# Fitting a nanobody to the mixed surface of an ABC transporter protein

How do you cover a greasy patch that has charges all around it? That is the problem at this site on a putative ABC transport system ATP-binding protein from Desulfovibrionaceae. Leucines and aromatic rings offer surface to bury, but the arginines and aspartates beside them are costly to strip of water unless they gain polar partners.

Every structure and binding effect here is a computational model's informed guess, and none has been measured.

Target sequence: MTDTSLISLKDITREYVQGDNVTKVLRGVTLDILQNSFVALTGSSGSGKSTLLHILGLLDRPTAGTYTLNGSLVGTMDDDELSGLRNASFGFVFQSFYLVPYISALENVLLPGLYGPESRKALTERAEDLLNRVGLGDRSSFRPSQLSGGQQQRVALARALINRPSIIFADEPTGQLDSSTSTEIMELLSKIHDVGKTVVIVTHDEDTAAYASTHIHLTDGRIADV

Starting nanobody: QVQLQESGGGLVQAGGSLRLSCAASGNISRYFFAGWYRQAPGKERELVAGILYIGTTFYADSVKGRFTISRDNAKNTVYLQMNSLKPEDTAVYYCAVAKDFYLMFLERYAYWGQGTQVTVSS

Computed backbone of the complex, before any changes:
């Protein structure tokens, strides 16, 4: 077998308790994400796809079930261990960009690396290189207010790469962009995948989902049959 | 698990000053982010000021020059000095901390205080 499961979920549930009420958002999700794959998670509003992305990205814990990352169970890890694993293994791109508005593009790109062991000088040099690779080398000193939405997403994409993650998670990465800019962002994600990264996107847009070779459709907290 | 308690709110005349304190029940000195948010009636909660564990601060444009965030790691406390207060600053102020970078933007996964009311009369 040449394909290796990078993430393996078994019977993942997620429930929220409000007083006496329990809302079941994920109702037993079993799936694998293979190394070097490009995966699209699709589904309607309320299907649980954002909740599933947050669990996959270690931003949230499941209520029940097992999560294995690179063959290691993550369910027994404490918050410090999860934070370290998340920051070393994952990069994130969000619909709303989530740039710190009062610092430069360069400073935004290096922020996730501040937890790591590398010197500030090495991080700065890598952040400059990443900005060049996303086409913003001439705008490294700009603040987010001086950048278009597409340029802000390019900064966020460079930021997602600073820690050399194995997986990029993108939550509606084109949701605030026009069609031509969306194509540019998705082409950058495709290039990242082509050099060996695993890419997982959440989207409701069919044109965006078409970039992925693996499609997972979620309905009412469960994986739907094709 | 960290618990946060805000204090220092109250009623103040426009132009006055208040200092908010956020005491943490545990060691937050290595948390990536600590910040103050506010929510006025009928409005969404907004970030007012933030401080990173490396000392970098940032502020919303509406409060820049008037508010100063600081932290005292020995006391596990985050402060917001609010000067030249305006009626528009009237809100419930919340302290929040997040362990790492990505959690600072995902408010659901940060640790939050209960809030303290600030009311600025004209």

Each trial mutates the parent sequence, meaning the best design so far. Mutated residues belong to the binder, and the residues they touch belong to the target.

## The hydrophobic surface from Leu111 to Phe94

Binder Leu52, in the CDR2 loop, rests on target Leu111, while Phe101 in CDR3 lies against Leu111, Pro112 and Arg159. What does L52D + F101W do?

Prediction: The pair is expected to hurt. Trp101 keeps those partners and adds Phe94, but Asp52 has no lasting contact. A charge beside a leucine may be the cost, though the bulkier ring could also be responsible.

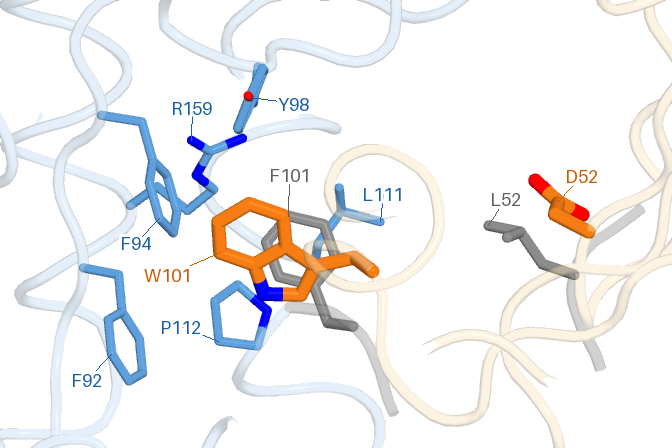
L52D + F101W, with old side chains gray, new ones orange and target residues blue, including Phe94, Leu111 and Arg159. Dashes in these pictures mark polar contacts in a single prediction; the text follows the consensus of the predictions, so the two can differ.

In CDR2, Ile54 touches target Leu114 and Thr56 has no consistent partner. How does I54V + T56F fare?

Prediction: It scores above the parent sequence and replaces it. Val54 still meets Leu114, and Phe56 reaches Ile103 and Leu111. Salt bridges also form from binder Arg30 and Asp61 to target Asp80 and Arg143, respectively. The gain may reflect a broader resettling, and neither mutation can claim it alone.

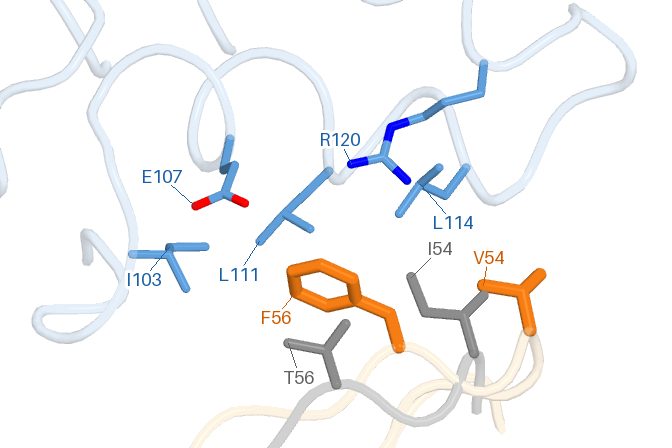
I54V + T56F beside target Ile103, Leu111 and Leu114.

Phe105 in CDR3 lies across target Tyr98, Leu99 and Val100. What happens with F105I?

Prediction: Modelled binding is stronger, and the mutation is kept. Ile105 retains Tyr98 and trades the other partners for Phe94. A compact, branched side chain probably fits better against these aromatic rings.

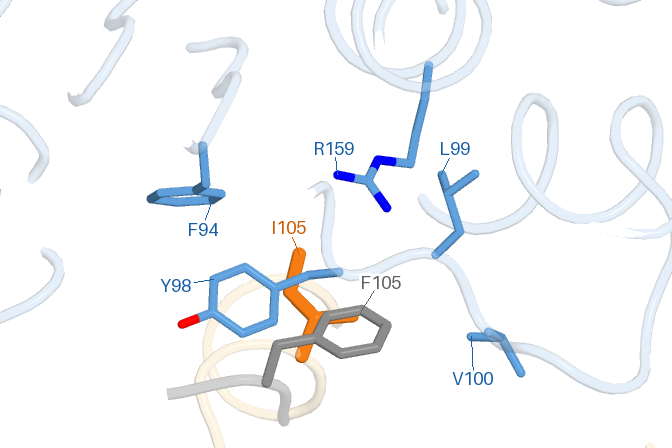
F105I among target Phe94, Tyr98, Leu99 and Val100.

Phe32 in CDR1 now leans on target Leu114, and Tyr59 in CDR2 grazes target Tyr102. What about F32I + Y59K?

Prediction: This is a poorer predicted binder. Ile32 contacts Tyr115 instead, while Lys59 remains peripheral. Losing ring coverage of Leu114 might matter, but the two effects cannot be separated.

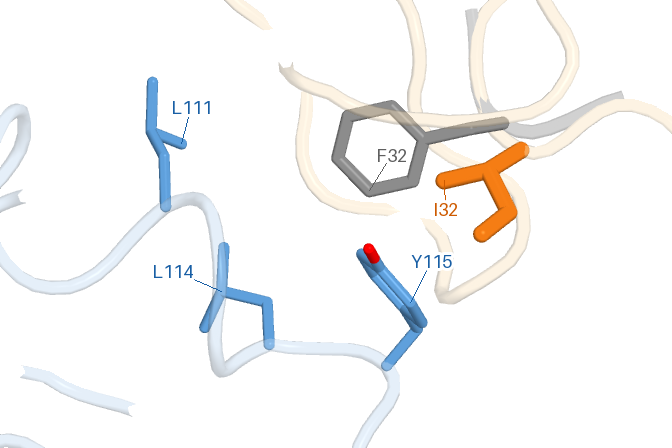
F32I near target Leu111, Leu114 and Tyr115.

## Along the CDR3 loop

Binder Tyr109 hydrogen-bonds to target His54 and sits against Leu59 and Asp60. What does Y109R change?

Prediction: The two score about level, so tyrosine stays. Arg109 keeps the His54 bond, adds one to the Leu59 backbone and forms a salt bridge with Asp60. Repulsion from nearby target Arg14 may offset those gains.

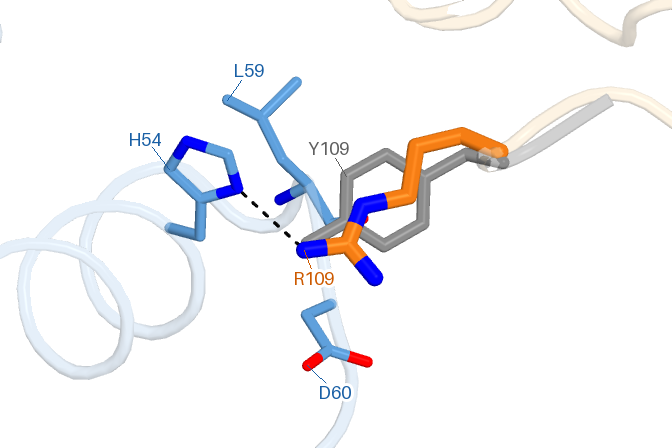
Y109R with target His54, Leu59 and Asp60.

Binder Ile105 nestles against target Phe94 and Tyr98. How does I105P compare?

Prediction: It scores far below the parent sequence. Pro105 reaches only Tyr98, and binder Asp100 loses its hydrogen bond to target Asn87. Proline restricts the backbone, so it may disturb the loop as well as bury less surface.

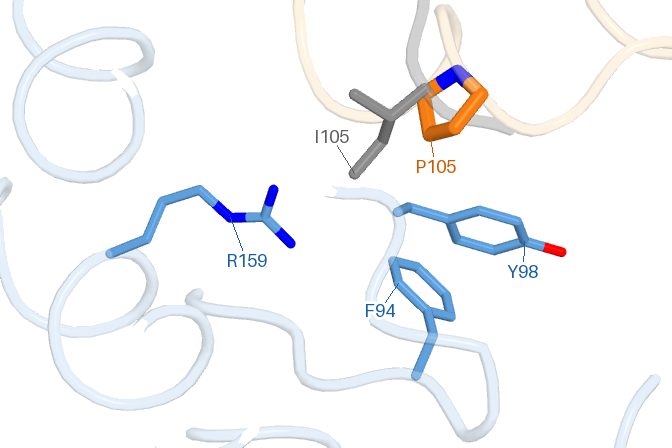
I105P beside target Phe94, Tyr98 and Arg159.

Binder Phe101 contacts target Leu111, Pro112 and Arg159, while Ile105 spans Phe94 and Tyr98. What follows from F101E + I105V?

Prediction: Computed binding is much weaker. Glu101 makes a salt bridge with Arg159 but still lies against nonpolar Leu111 and Pro112, and Val105 loses Phe94. Burying a carboxylate, shortening the side chain at 105, or both could outweigh the new charge pair.

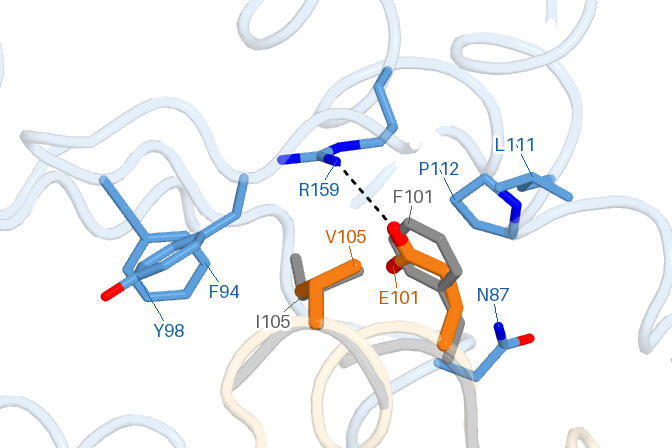
F101E + I105V among target Phe94, Tyr98, Leu111 and Arg159.

## CDR2 and the middle of CDR3

Binder Leu52 now only brushes target Leu111 and Leu114, and Phe58 covers Val100 and Ile103. Where does L52Y + F58Y land?

Prediction: It scores below the parent sequence. Both tyrosines engage target Tyr102, with Tyr52 hydrogen-bonding to it. However, position 58 leaves its nonpolar partners and binder Asp61 loses its salt bridge to Arg143, plausibly an unfavorable exchange.

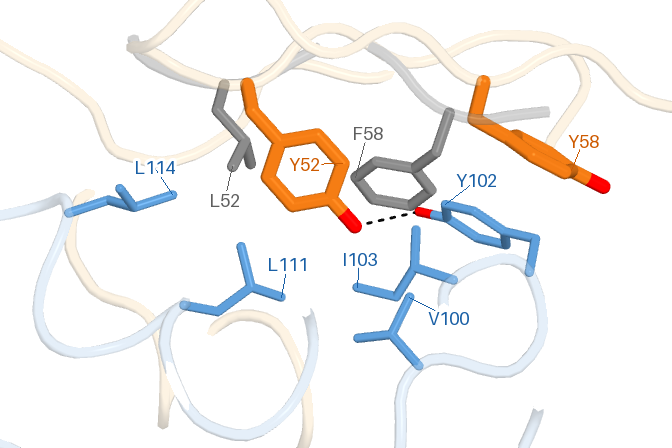
L52Y + F58Y near target Val100, Tyr102, Ile103 and Leu111.

Tyr53 in CDR2 has no stable contact, and Leu103 in CDR3 rests on target Arg86. What is the effect of Y53R + L103K?

Prediction: The result is a better predicted binder, and both mutations carry forward. Arg53 hydrogen-bonds to the backbone of Tyr115, and Lys103 to that of Leu59, despite sitting near positive Arg86. Long hydrogen-bond donors can reach exposed carbonyls, which may explain the gain, though this trial cannot apportion it.

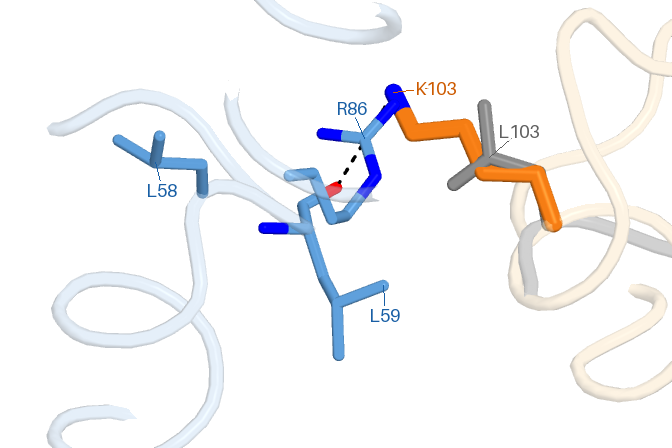
L103K beside target Leu58, Leu59 and Arg86.

Binder Val54 touches target Leu114, while the binder's own Tyr102 lies on Phe92 and hydrogen-bonds to its backbone. How does V54I + Y102N do?

Prediction: Modelled binding weakens. Ile54 adds contact with Tyr115, but Asn102 loses the backbone bond while staying against Phe92. Asparagine may be too short. Alternatively, isoleucine may crowd CDR2, where Leu52 and Phe56 both lose some packing.

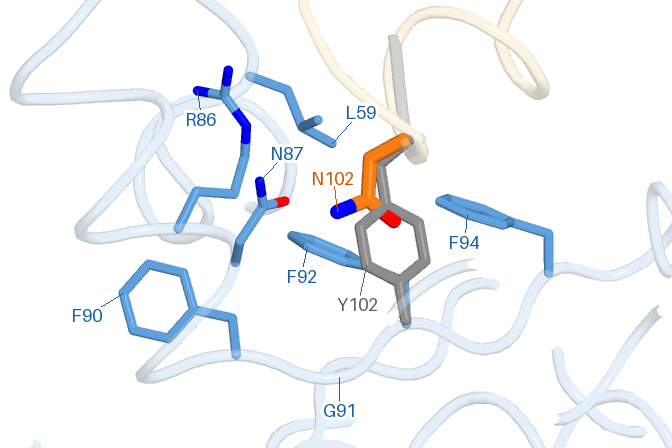
Y102N with target Arg86, Asn87, Phe92 and Phe94.

## The polar rim at His54, Asp80 and Arg86

Arg30 in CDR1 forms a salt bridge with target Asp80, and binder Tyr109 engages His54, Leu59 and Asp60. What comes of R30K + Y109D?

Prediction: These mutations are expected to hurt. Lys30 preserves the salt bridge, whereas Asp109 merely skims Leu59. That points toward position 109, where a short acid probably cannot reach His54 and may be repelled by Asp60.

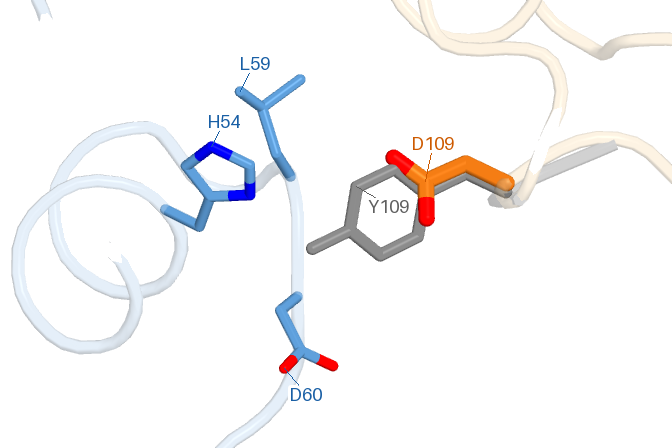
Y109D near target His54, Leu59 and Asp60.

Binder Tyr59 sits at the fringe of target Tyr102, and Tyr109 still hydrogen-bonds to His54. What about Y59N + Y109F?

Prediction: Predicted binding is weaker. Asn59 stays marginal, and Phe109 holds no persistent contact. The tyrosine hydroxyl may be what anchors the ring, although the mutation at 59 could contribute.

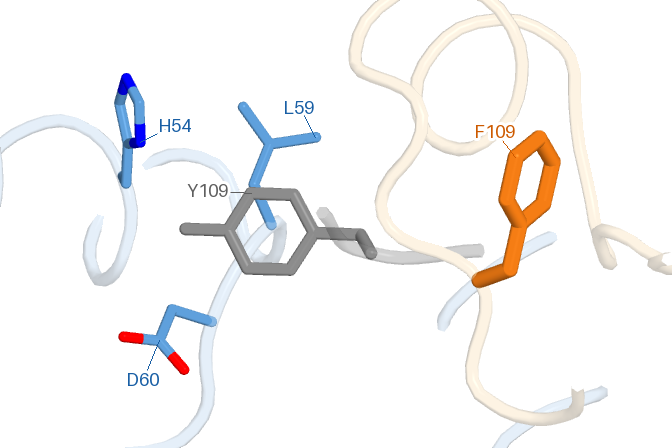
Y109F alongside target His54, Leu59 and Asp60.

Binder Lys103 bonds to the target's Leu59 backbone and lies along Arg86. What does the reversion K103L do?

Prediction: Little changes, and lysine is retained. Leu103 contacts Leu59 and Arg86 with neither the hydrogen bond nor the repulsion, which perhaps cancel. This suggests that Y53R supplies most of the earlier pair's benefit.

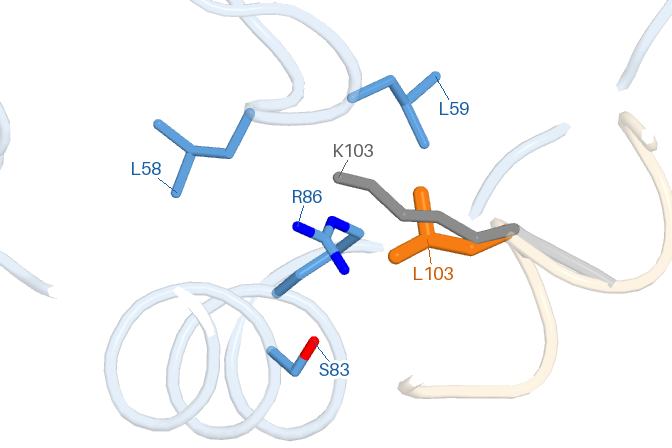
K103L among target Leu58, Leu59, Ser83 and Arg86.

## Around Ile103, Asp80 and Leu111

Phe58 in CDR2 presses on target Val100 and Ile103. How does F58L fare?

Prediction: It is a comparable predicted binder and is not adopted. Leu58 keeps Ile103 but gives up Val100, so a smaller hydrophobic group seems sufficient.

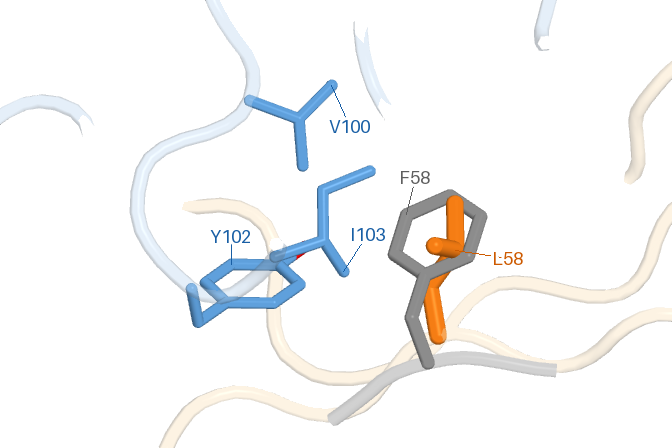
F58L beside target Val100, Tyr102 and Ile103.

Binder Arg30 pairs its charge with target Asp80. What happens with R30A?

Prediction: Computed binding is essentially unchanged, and the parent sequence stands. Ala30 hardly reaches Asp80. The salt bridge may be worth little because water competes well for charges at an interface's edge.

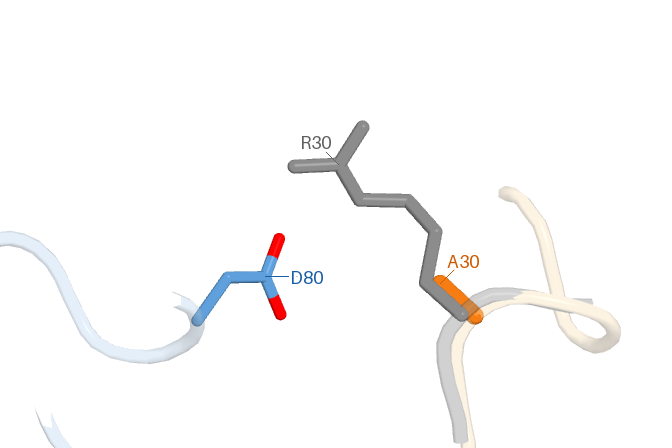
R30A opposite target Asp80.

In CDR3, Phe101 meets target Leu111, Pro112 and Arg159, and Tyr111 lightly touches Asp79. Where does F101S + Y111T land?

Prediction: It scores about even with the parent sequence, which stays. Ser101 keeps only Leu111, and Thr111 has no regular partner. Binder Phe32 and Met104 now contact Leu111, and binder Tyr102 reaches Pro112, so neighbors may compensate for the missing ring.

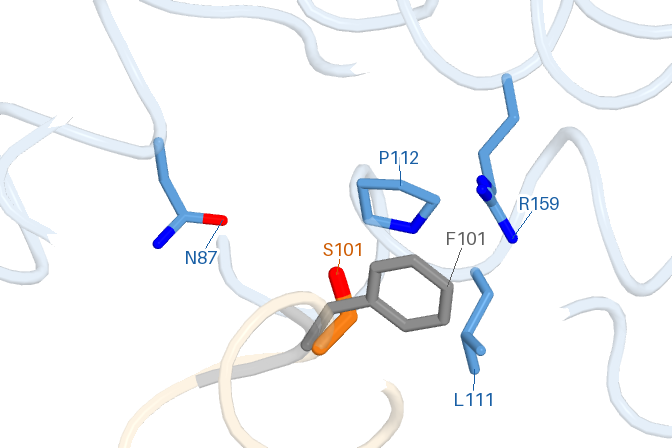
F101S with target Asn87, Leu111, Pro112 and Arg159.

Phe56 in CDR2 lies against target Leu111, Leu114 and Arg120, while binder Tyr59 grazes target Tyr102. What does F56N + Y59M do?

Prediction: No clear effect is expected, and neither mutation is kept. Asn56 only brushes Leu114 and Arg120, and Met59 remains peripheral. The contacts do not explain why the lost packing costs so little.

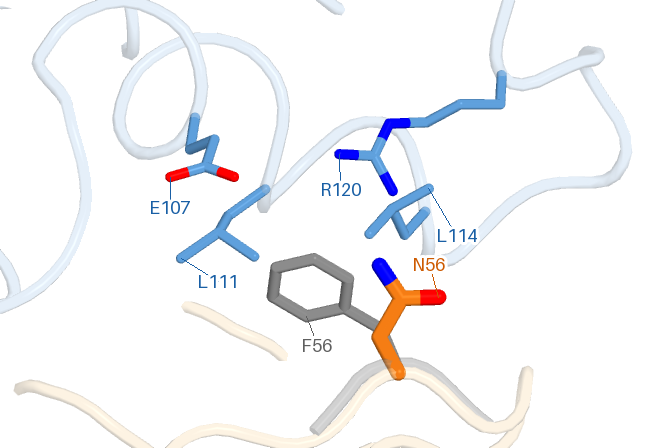
F56N near target Glu107, Leu111, Leu114 and Arg120.

## The whole interface

The best design carries Y53R + I54V + T56F + L103K + F105I. It is a far better predicted binder than the starting nanobody, and its interface is modelled with confidence.

Final sequence: QVQLQESGGGLVQAGGSLRLSCAASGNISRYFFAGWYRQAPGKERELVAGILRVGFTFYADSVKGRFTISRDNAKNTVYLQMNSLKPEDTAVYYCAVAKDFYKMILERYAYWGQGTQVTVSS

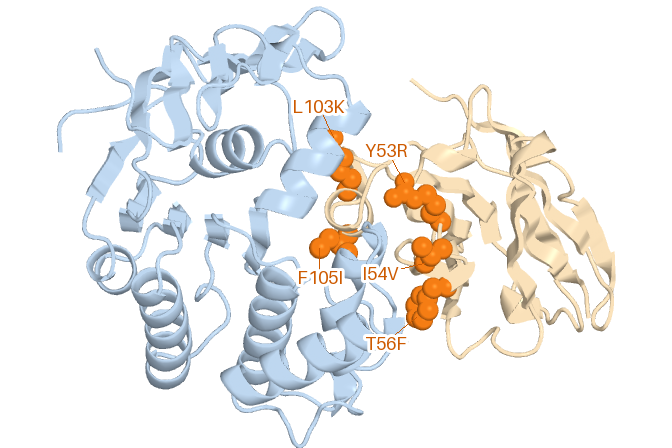
The final complex, with the target pale blue, the binder pale orange and side chains that differ from the start as orange spheres.

The predictions favor a CDR3 that combines close hydrophobic fit with polar anchors. The clearest preference is isoleucine at binder position 105, against target Phe94 and Tyr98. Position 109 appears to need a long side chain that hydrogen-bonds to His54, either tyrosine or arginine. Binder Tyr102 may help by reaching the Phe92 backbone. Binder Asp100, paired with Arg86, and Leu106, against Leu59, Phe94 and Tyr98, look central but are untested.

In CDR2, the predictions favor arginine at 53, reaching the target's Tyr115 backbone, with nonpolar residues at 52 and 54 against Leu114 and at 58 against Ile103. Binder positions 30 and 103 tolerate change, as do 56 and 101 in certain pairs, so a visible contact is not always a necessary one.

The clearest thing to avoid is proline at 105. With less certainty, because the evidence comes from paired mutations, the predictions also disfavor acids at 52, 101 and 109, and removing the hydroxyl from Tyr109.